Designing a minibinder against RatA

The target is the ribosome association toxin RatA from Gammaproteobacteria, possibly one domain of the full protein.

Target sequence: MSSINRSALVPYAAEQMYDLVNDIEAYPEFLPWCTAATVLARDPHAIRATLCLAKGALQQSFTTRNTLQAGRRIDMRLEAGPFQYLNGTWLFHPIGTQGCEVSLHLHFELAKGILGLAFGQVFKQLANSLVDAFCRRAEERYGTRRQC

The starting binder is a helical protein of 87 residues: DEFDELTKLIEKFFKLYEEGEEENMIEMSELFDKIEEKLKKLIKKGSKEAKLILKIVQEFEEEFFDKQGSPAKRYFKKKKKFLKKVQ

This is the structural model for those sequences.
Amino acid sequence: MSSINRSALVPYAAEQMYDLVNDIEAYPEFLPWCTAATVLARDPHAIRATLCLAKGALQQSFTTRNTLQAGRRIDMRLEAGPFQYLNGTWLFHPIGTQGCEVSLHLHFELAKGILGLAFGQVFKQLANSLVDAFCRRAEERYGTRRQC
Amino acid sequence: DEFDELTKLIEKFFKLYEEGEEENMIEMSELFDKIEEKLKKLIKKGSKEAKLILKIVQEFEEEFFDKQGSPAKRYFKKKKKFLKKVQ
């Protein structure tokens, strides 16, 4: 079993950061190793999406069902992919009027086999970099701001 | 069996990779050599999966040494060049 827990304080509103994380189709523009992102279904309360990760010769896809609490929370559950399970939560907690704390909590276990071990290393690296990647994306989209 | 041993070698390989310490560079290189030997046997038997896995593990080994200081990177490059000559 593996767990990843990351957080950051950013000078952007919780709704702004939520919108970035929930814009799944934009992920290939800035996330390392993400080569494709497809939304299979979307409504106000849920998104089903498939991400393709590639690093060198390694290429794998996985699909999640994300449950949405607008501006506050995204819960991710595995539908298909090279995991025994994948559960995740994004949290967006307002800090004052201009900032928020963005948190990511992932719990997962890779599928058995040697390919699962290799994919696990790429997935761990991506997942550990996600919060920082979204912070950098926020600067691109909303402009550089004074830290809170 | 052979698959259990290969799995254990690869688990240890990725454990050392995750640690990223230069002091483990010789152990890392020797571990990769053992993994490569076992995978090449499977490739001779026609395993496309083994070929893909070997390429992936090779890429992780290269990244491990690229992260180290110049002496470790030079050692790694010299070893690979030498192995090609005696092959």

The site on the target has two parts. One is helical, with nonpolar I114, L115, L117, A118 and V122 and polar Q121, K124 and Q125, preceded by the loop residue G113. The other comprises the strand residues K55 and L58 and the G56–A57 loop between them. The binder faces this site with helices 1 and 3.

Every structure here, and every gain, loss or lack of change, is computed rather than measured. All replacements are made in the binder, and each design is built from and compared with the working design, the best so far.

What happens when I10V, E11Y and I53W are made together? Binder I10 and I53 lie against target I114, and E11 against target L117.

Result: Predicted binding is reduced, and the complex cannot be modelled reliably. Tryptophan may crowd the area around I114, but the three effects cannot be separated.

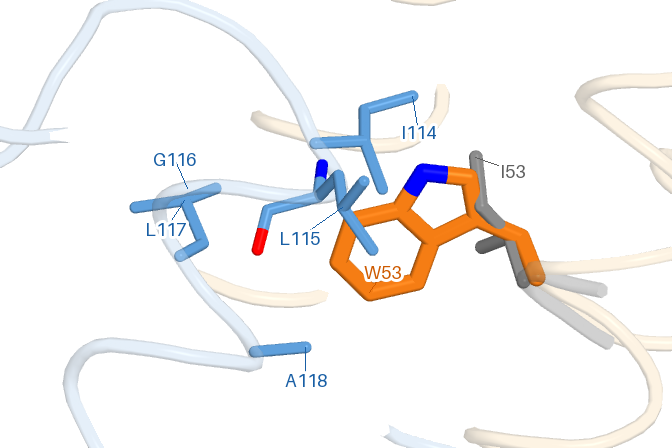
I53W, overlaid on the earlier pose near target I114, L115 and A118, with the old side chain gray, the new one orange and target residues blue. Dashes in these pictures mark polar contacts in a single prediction; the description keeps to bonds found in a majority of the models.

How does the pair F60Y and E63K fare? In helix 3, F60 touches target Q121 and E63 forms a salt bridge with target K55.

Result: The modelled interaction gets much weaker, with no dependable placement of the binder. Lysine probably turns attraction to target K55 into repulsion, though the tyrosine hydroxyl could also be costly.

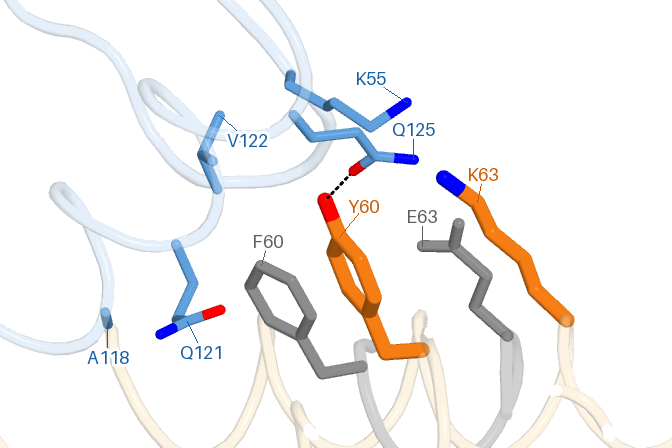
F60Y and E63K with target K55, Q121, V122 and Q125.

What does I53V do alone? The isoleucine, in helix 3, rests on target I114.

Result: Predicted binding is improved. V53 touches target L115 and A118 as well as I114. Binder I56 trades target A57 for A118, and F60 reaches target Q125. The shorter side chain seems to let the helix settle closer. I53V enters the working design.

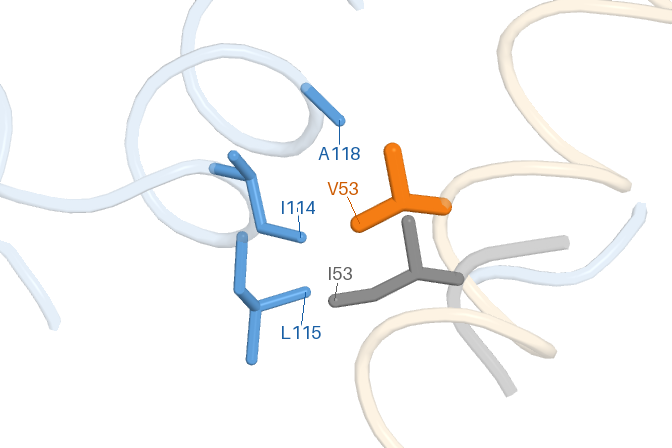
I53V with target I114, L115 and A118.

What follows from F14A, E49R and E63G? Binder F14 covers target A118 and Q121, E49 touches L115, and E63 now hydrogen-bonds to Q125.

Result: Predicted binding is greatly reduced, and the binder's position becomes uncertain. Losing an aromatic ring, reversing a charge and putting flexible glycine in a helix could each contribute.

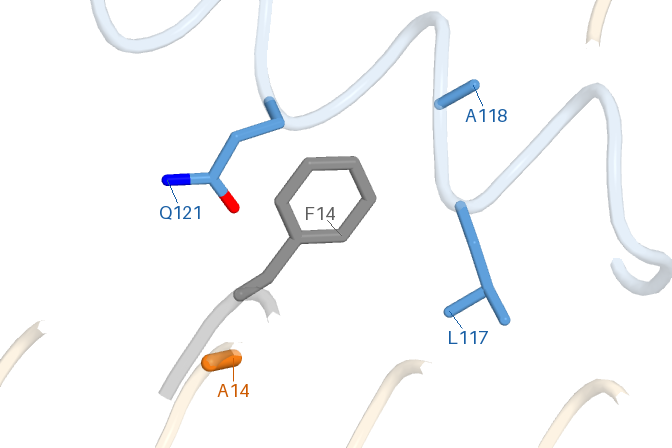
F14A, overlaid on the earlier pose, with target L117, A118 and Q121.

What is the effect of E11K? This helix 1 glutamate lies against target L117.

Result: The modelled interaction gets weaker. K11 still touches L117, but binder E18 loses its hydrogen bond to target Q121. The local packing does not explain the drop.

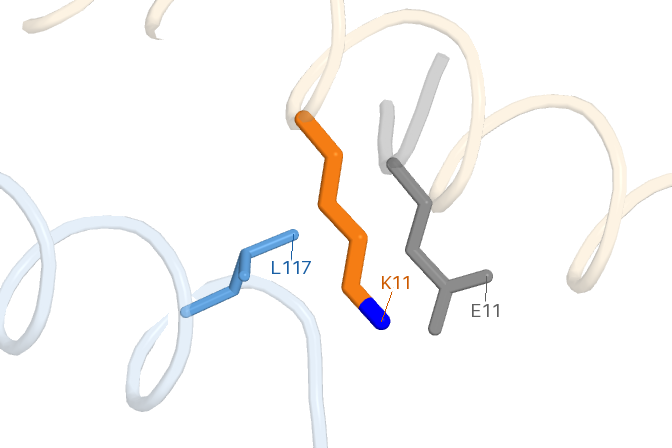
E11K beside target L117.

How does the interface respond to I56R? Binder I56, in helix 3, sits against target A118.

Result: Predicted binding is sharply reduced, and no trustworthy arrangement emerges. A long, charged side chain is probably hard to bury among the nonpolar residues here.

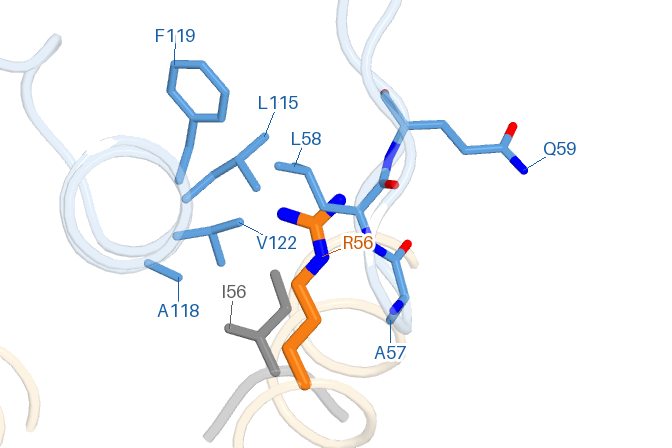
I56R, overlaid on the earlier pose, with target L58, L115, A118, F119 and V122.

What do T7E, L52I and K55D do together? Binder T7 touches target L117, L52 touches A57 and L115, and the binder's K55 rests on A57.

Result: The modelled interaction gets much stronger. E7 adds target G113, I52 adds target L58, and D55 hydrogen-bonds to the backbone of target A57, while binder E59 lets go of that loop. Binder I56 gains target K55 and V122. A short hydrogen-bond acceptor and better nonpolar packing plausibly help, though no single replacement can be credited. All three are kept.

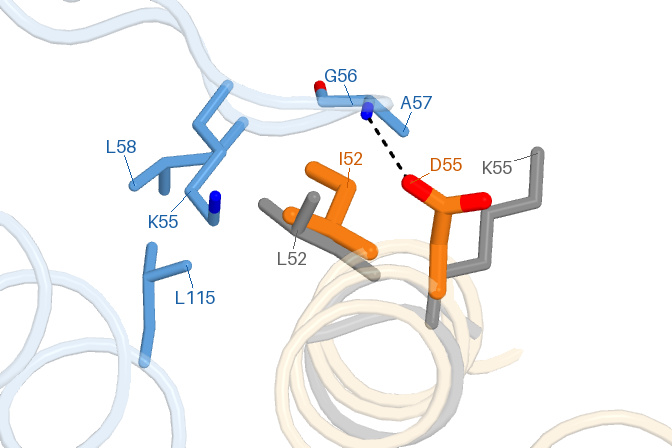
L52I and K55D with target K55, G56, A57, L58 and L115.

What comes of E49W, I56V and E59W? Binder E49 touches target L115, I56 meets K55, L58, A118 and V122, and E59 only grazes K55 and G56.

Result: Predicted binding is reduced. W49 contacts target I114, W59 reaches W33, K55 and Q125, and V56 loses K55. Binder I10 loses target I114, E7 loses G113, and the E63 salt bridge to target K55 disappears. The large rings may gain contacts by displacing better ones.

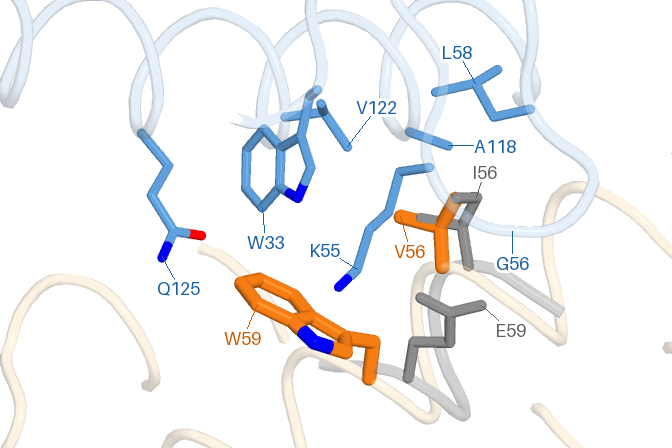
I56V and E59W with target W33, K55, L58, V122 and Q125.

What does E18K change? This helix 1 glutamate hydrogen-bonds to target Q121 and forms a salt bridge with target K124.

Result: The modelled interaction gets weaker. K18 makes no lasting contact, probably because lysine cannot accept a hydrogen bond and carries the same charge as K124.

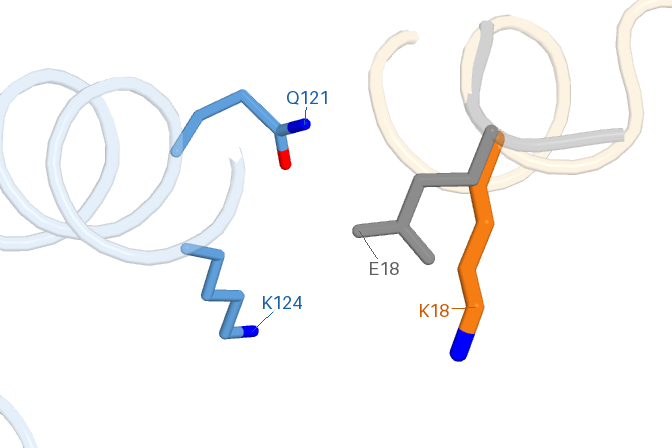
E18K with target Q121 and K124.

How do E11G, F60L and E63K fare? Binder E11 touches target L117, F60 spans K55, Q121, V122 and Q125, and E63 pairs with K55.

Result: Predicted binding is reduced. G11 hardly reaches L117, L60 retains only Q121, and K63 puts a positive charge beside target K55. Binder F14 gains target L117, but Y17 and E18 lose their hydrogen bonds. Thinner packing and repulsion probably share the cost.

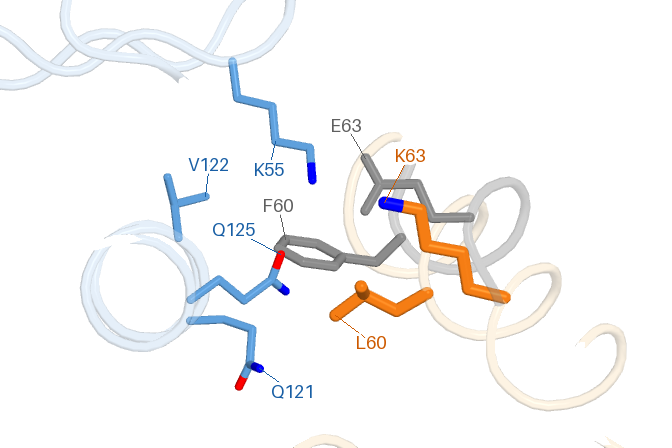
F60L and E63K with target K55, Q121, V122 and Q125.

What about E11R, at the glutamate that touches target L117?

Result: Predicted binding is essentially unchanged, and E11 stays. R11 keeps the contact, although binder V53 loses target A118 and I56 loses V122. Since arginine is tolerated, positive charge alone is unlikely to explain the result with lysine.

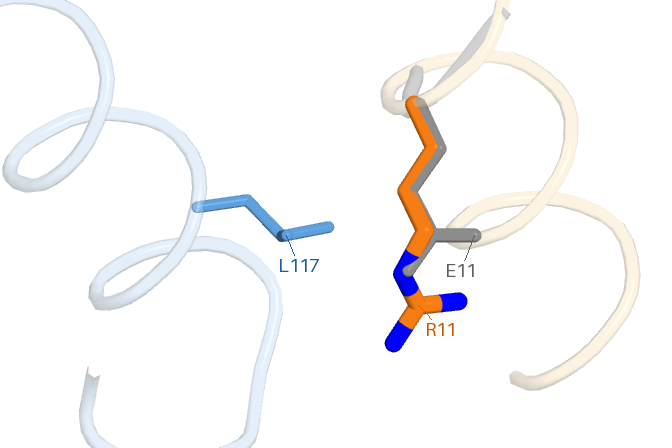
E11R beside target L117.

Does K80R make a difference? This lysine in helix 4 has no persistent contact with the target.

Result: The modelled interaction holds about level, so K80 stays. Binder I56 loses target V122, but R80 also remains out of contact, which likely explains the small effect.

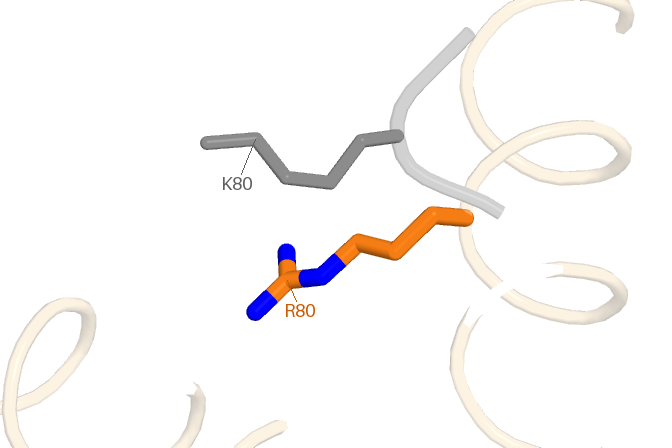
K80R, with no target residue near enough to draw.

What happens with D55K, P71E and K80R? Binder D55 hydrogen-bonds to the backbone of target A57, while P71 and K80 in helix 4 have no regular target partner.

Result: Predicted binding is reduced. The new lysine touches A57 without the hydrogen bond, and binder I56 loses target K55 and V122. E71 and R80 make no stable contacts. D55K is the likeliest cause, though P71E is not tested alone.

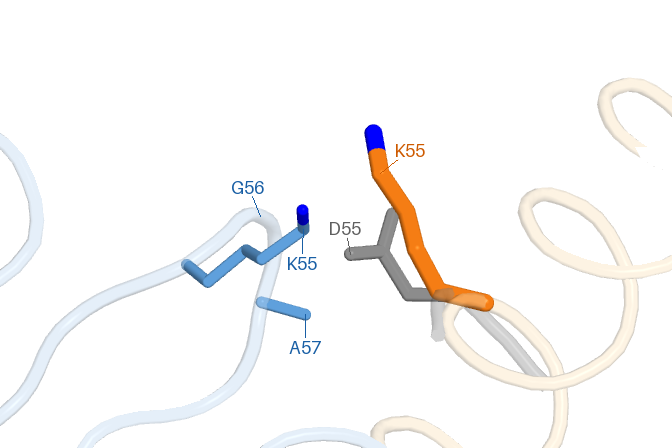
Binder D55K with target K55, G56 and A57.

What is the outcome of F3Q with E59I? Binder F3 in helix 1 has no consistent target contact, and E59 in helix 3 brushes target K55 and G56.

Result: The modelled interaction gets stronger, and both replacements join the working design. Q3 remains out of contact and I59 still only brushes the same residues, so the contacts do not account for the gain.

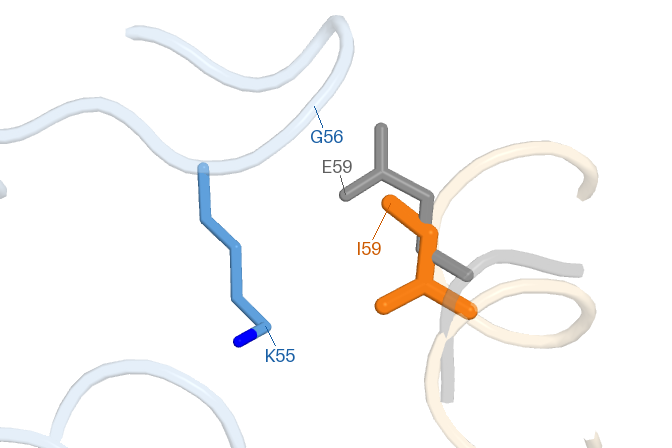
E59I with target K55 and G56.

How does E7N fare? Binder E7 touches target G113 and L117.

Result: Predicted binding is about the same, and E7 is retained. N7 keeps L117 but loses G113, suggesting that neither that contact nor the negative charge is essential.

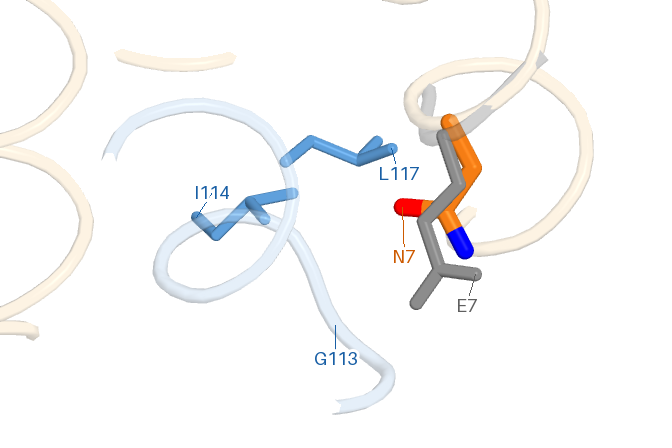
E7N with target G113, I114 and L117.

What do E49L and E63L do? Binder E49 lies against target I114 and L115 and hydrogen-bonds to the L115 backbone, while E63 bonds with target K55 and Q125.

Result: The modelled interaction gets weaker. L49 touches only L115, and L63 holds no contact. Binder V53 loses target L115 and F60 loses target K55, though F14 and I59 gain some packing. Leucine cannot supply the glutamates' polar bonds, which probably explains the loss.

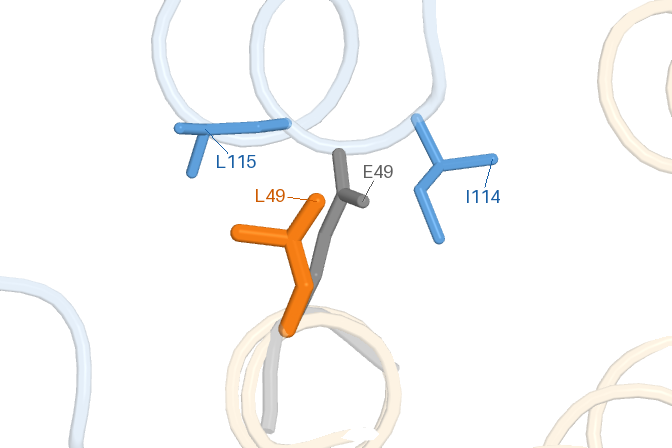
E49L with target I114 and L115.

What is the effect of Q3I with E11H? Binder Q3 has no regular target partner, and E11 touches target L117.

Result: Predicted binding is largely unchanged, and neither replacement is kept. Neither I3 nor H11 maintains a contact, so the touch between position 11 and L117 appears dispensable.

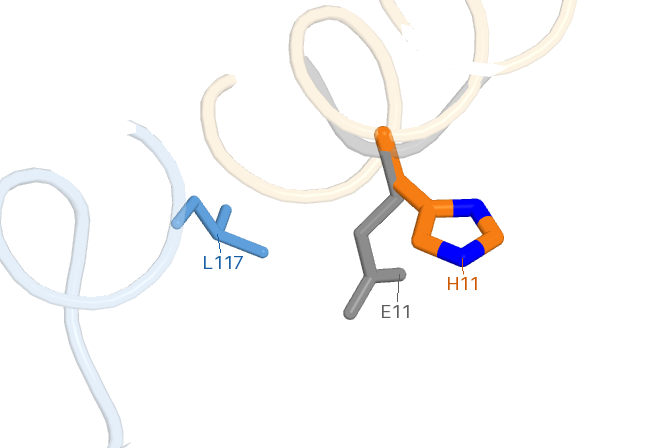
E11H beside target L117.

What comes of F14S with I52V? Binder F14 covers target A118 and Q121, and I52 meets A57 and L58.

Result: Predicted binding is reduced. S14 only skims Q121, whereas V52 keeps its partners and adds L115. Binder Y17 packs against target Q121 and Q125, but E18 loses its Q121 hydrogen bond and I56 loses target L58 and A118. The missing ring is the more plausible cause, though it is not isolated.

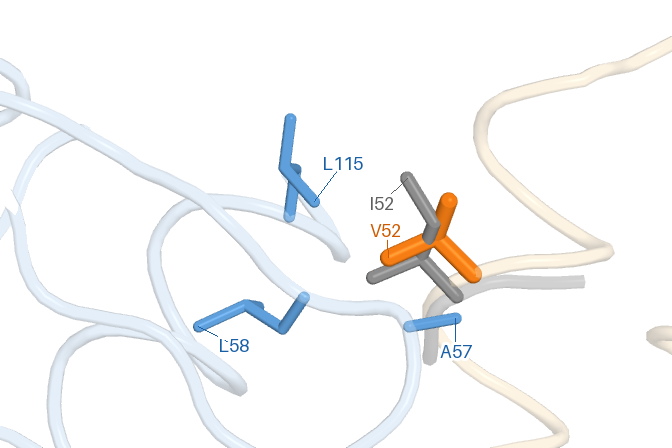
I52V with target A57, L58 and L115.

How do Q3N, E11Q and D55N fare? Binder Q3 is out of contact, E11 touches target L117, and D55 hydrogen-bonds to the backbone of target A57.

Result: The modelled interaction is much as before, and the working design stands. N3 stays out of contact, Q11 touches L117 and N55 preserves the hydrogen bond. Accepting that bond appears to matter more than carrying a charge.

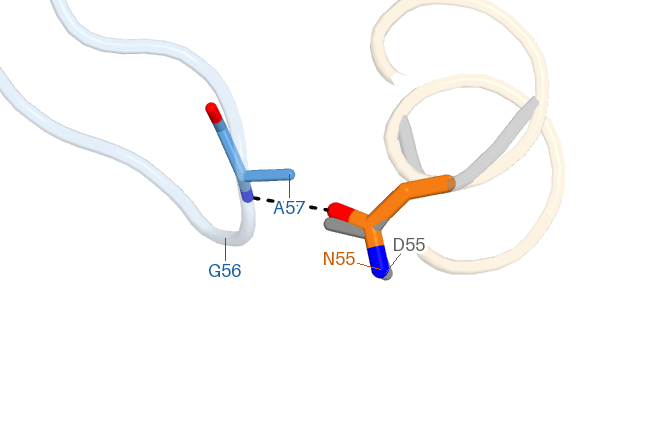
D55N with target G56 and A57.

The best design overall carries F3Q, T7E, L52I, I53V, K55D and E59I. Its interface is modelled with confidence, and its predicted binding is greatly improved over the start.

Final sequence: DEQDELEKLIEKFFKLYEEGEEENMIEMSELFDKIEEKLKKLIKKGSKEAKIVLDIVQIFEEEFFDKQGSPAKRYFKKKKKFLKKVQ

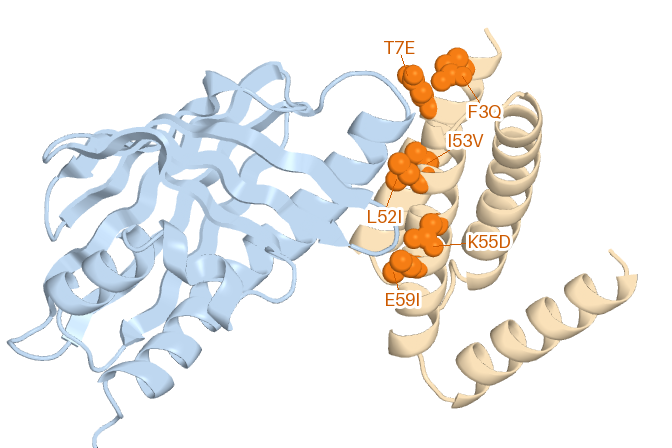
The final complex, with the target pale blue, the binder pale orange and side chains that differ from the start as orange spheres.

For this target, the predictions favor a closely fitted nonpolar center. Binder L6 and I10 rest on target I114, while compact I52, V53 and I56 cover A57, L58, I114, L115, A118 and V122. Valine does better than isoleucine at 53. Phenylalanines at 14 and 60 flank this center near target Q121, and every design that replaces either does worse, although always alongside other changes.

Around the center, the predictions favor specific polar partners: aspartate or asparagine at 55 for the target A57 backbone, and glutamates at 18 for Q121 and K124, at 49 for the L115 backbone and at 63 for K55 and Q125. Binder Y17 also hydrogen-bonds to target Q125. The support for E18 is direct, while that for the other glutamates comes from combined replacements. Positions 3, 7, 11 and 80 tolerate some variation, and isoleucine at 59 appears acceptable.

The predictions argue against arginine at 56, lysine at 11 or 18 and, less certainly, lysine at 55 or 63 and bulky tryptophans along the contact face of helix 3.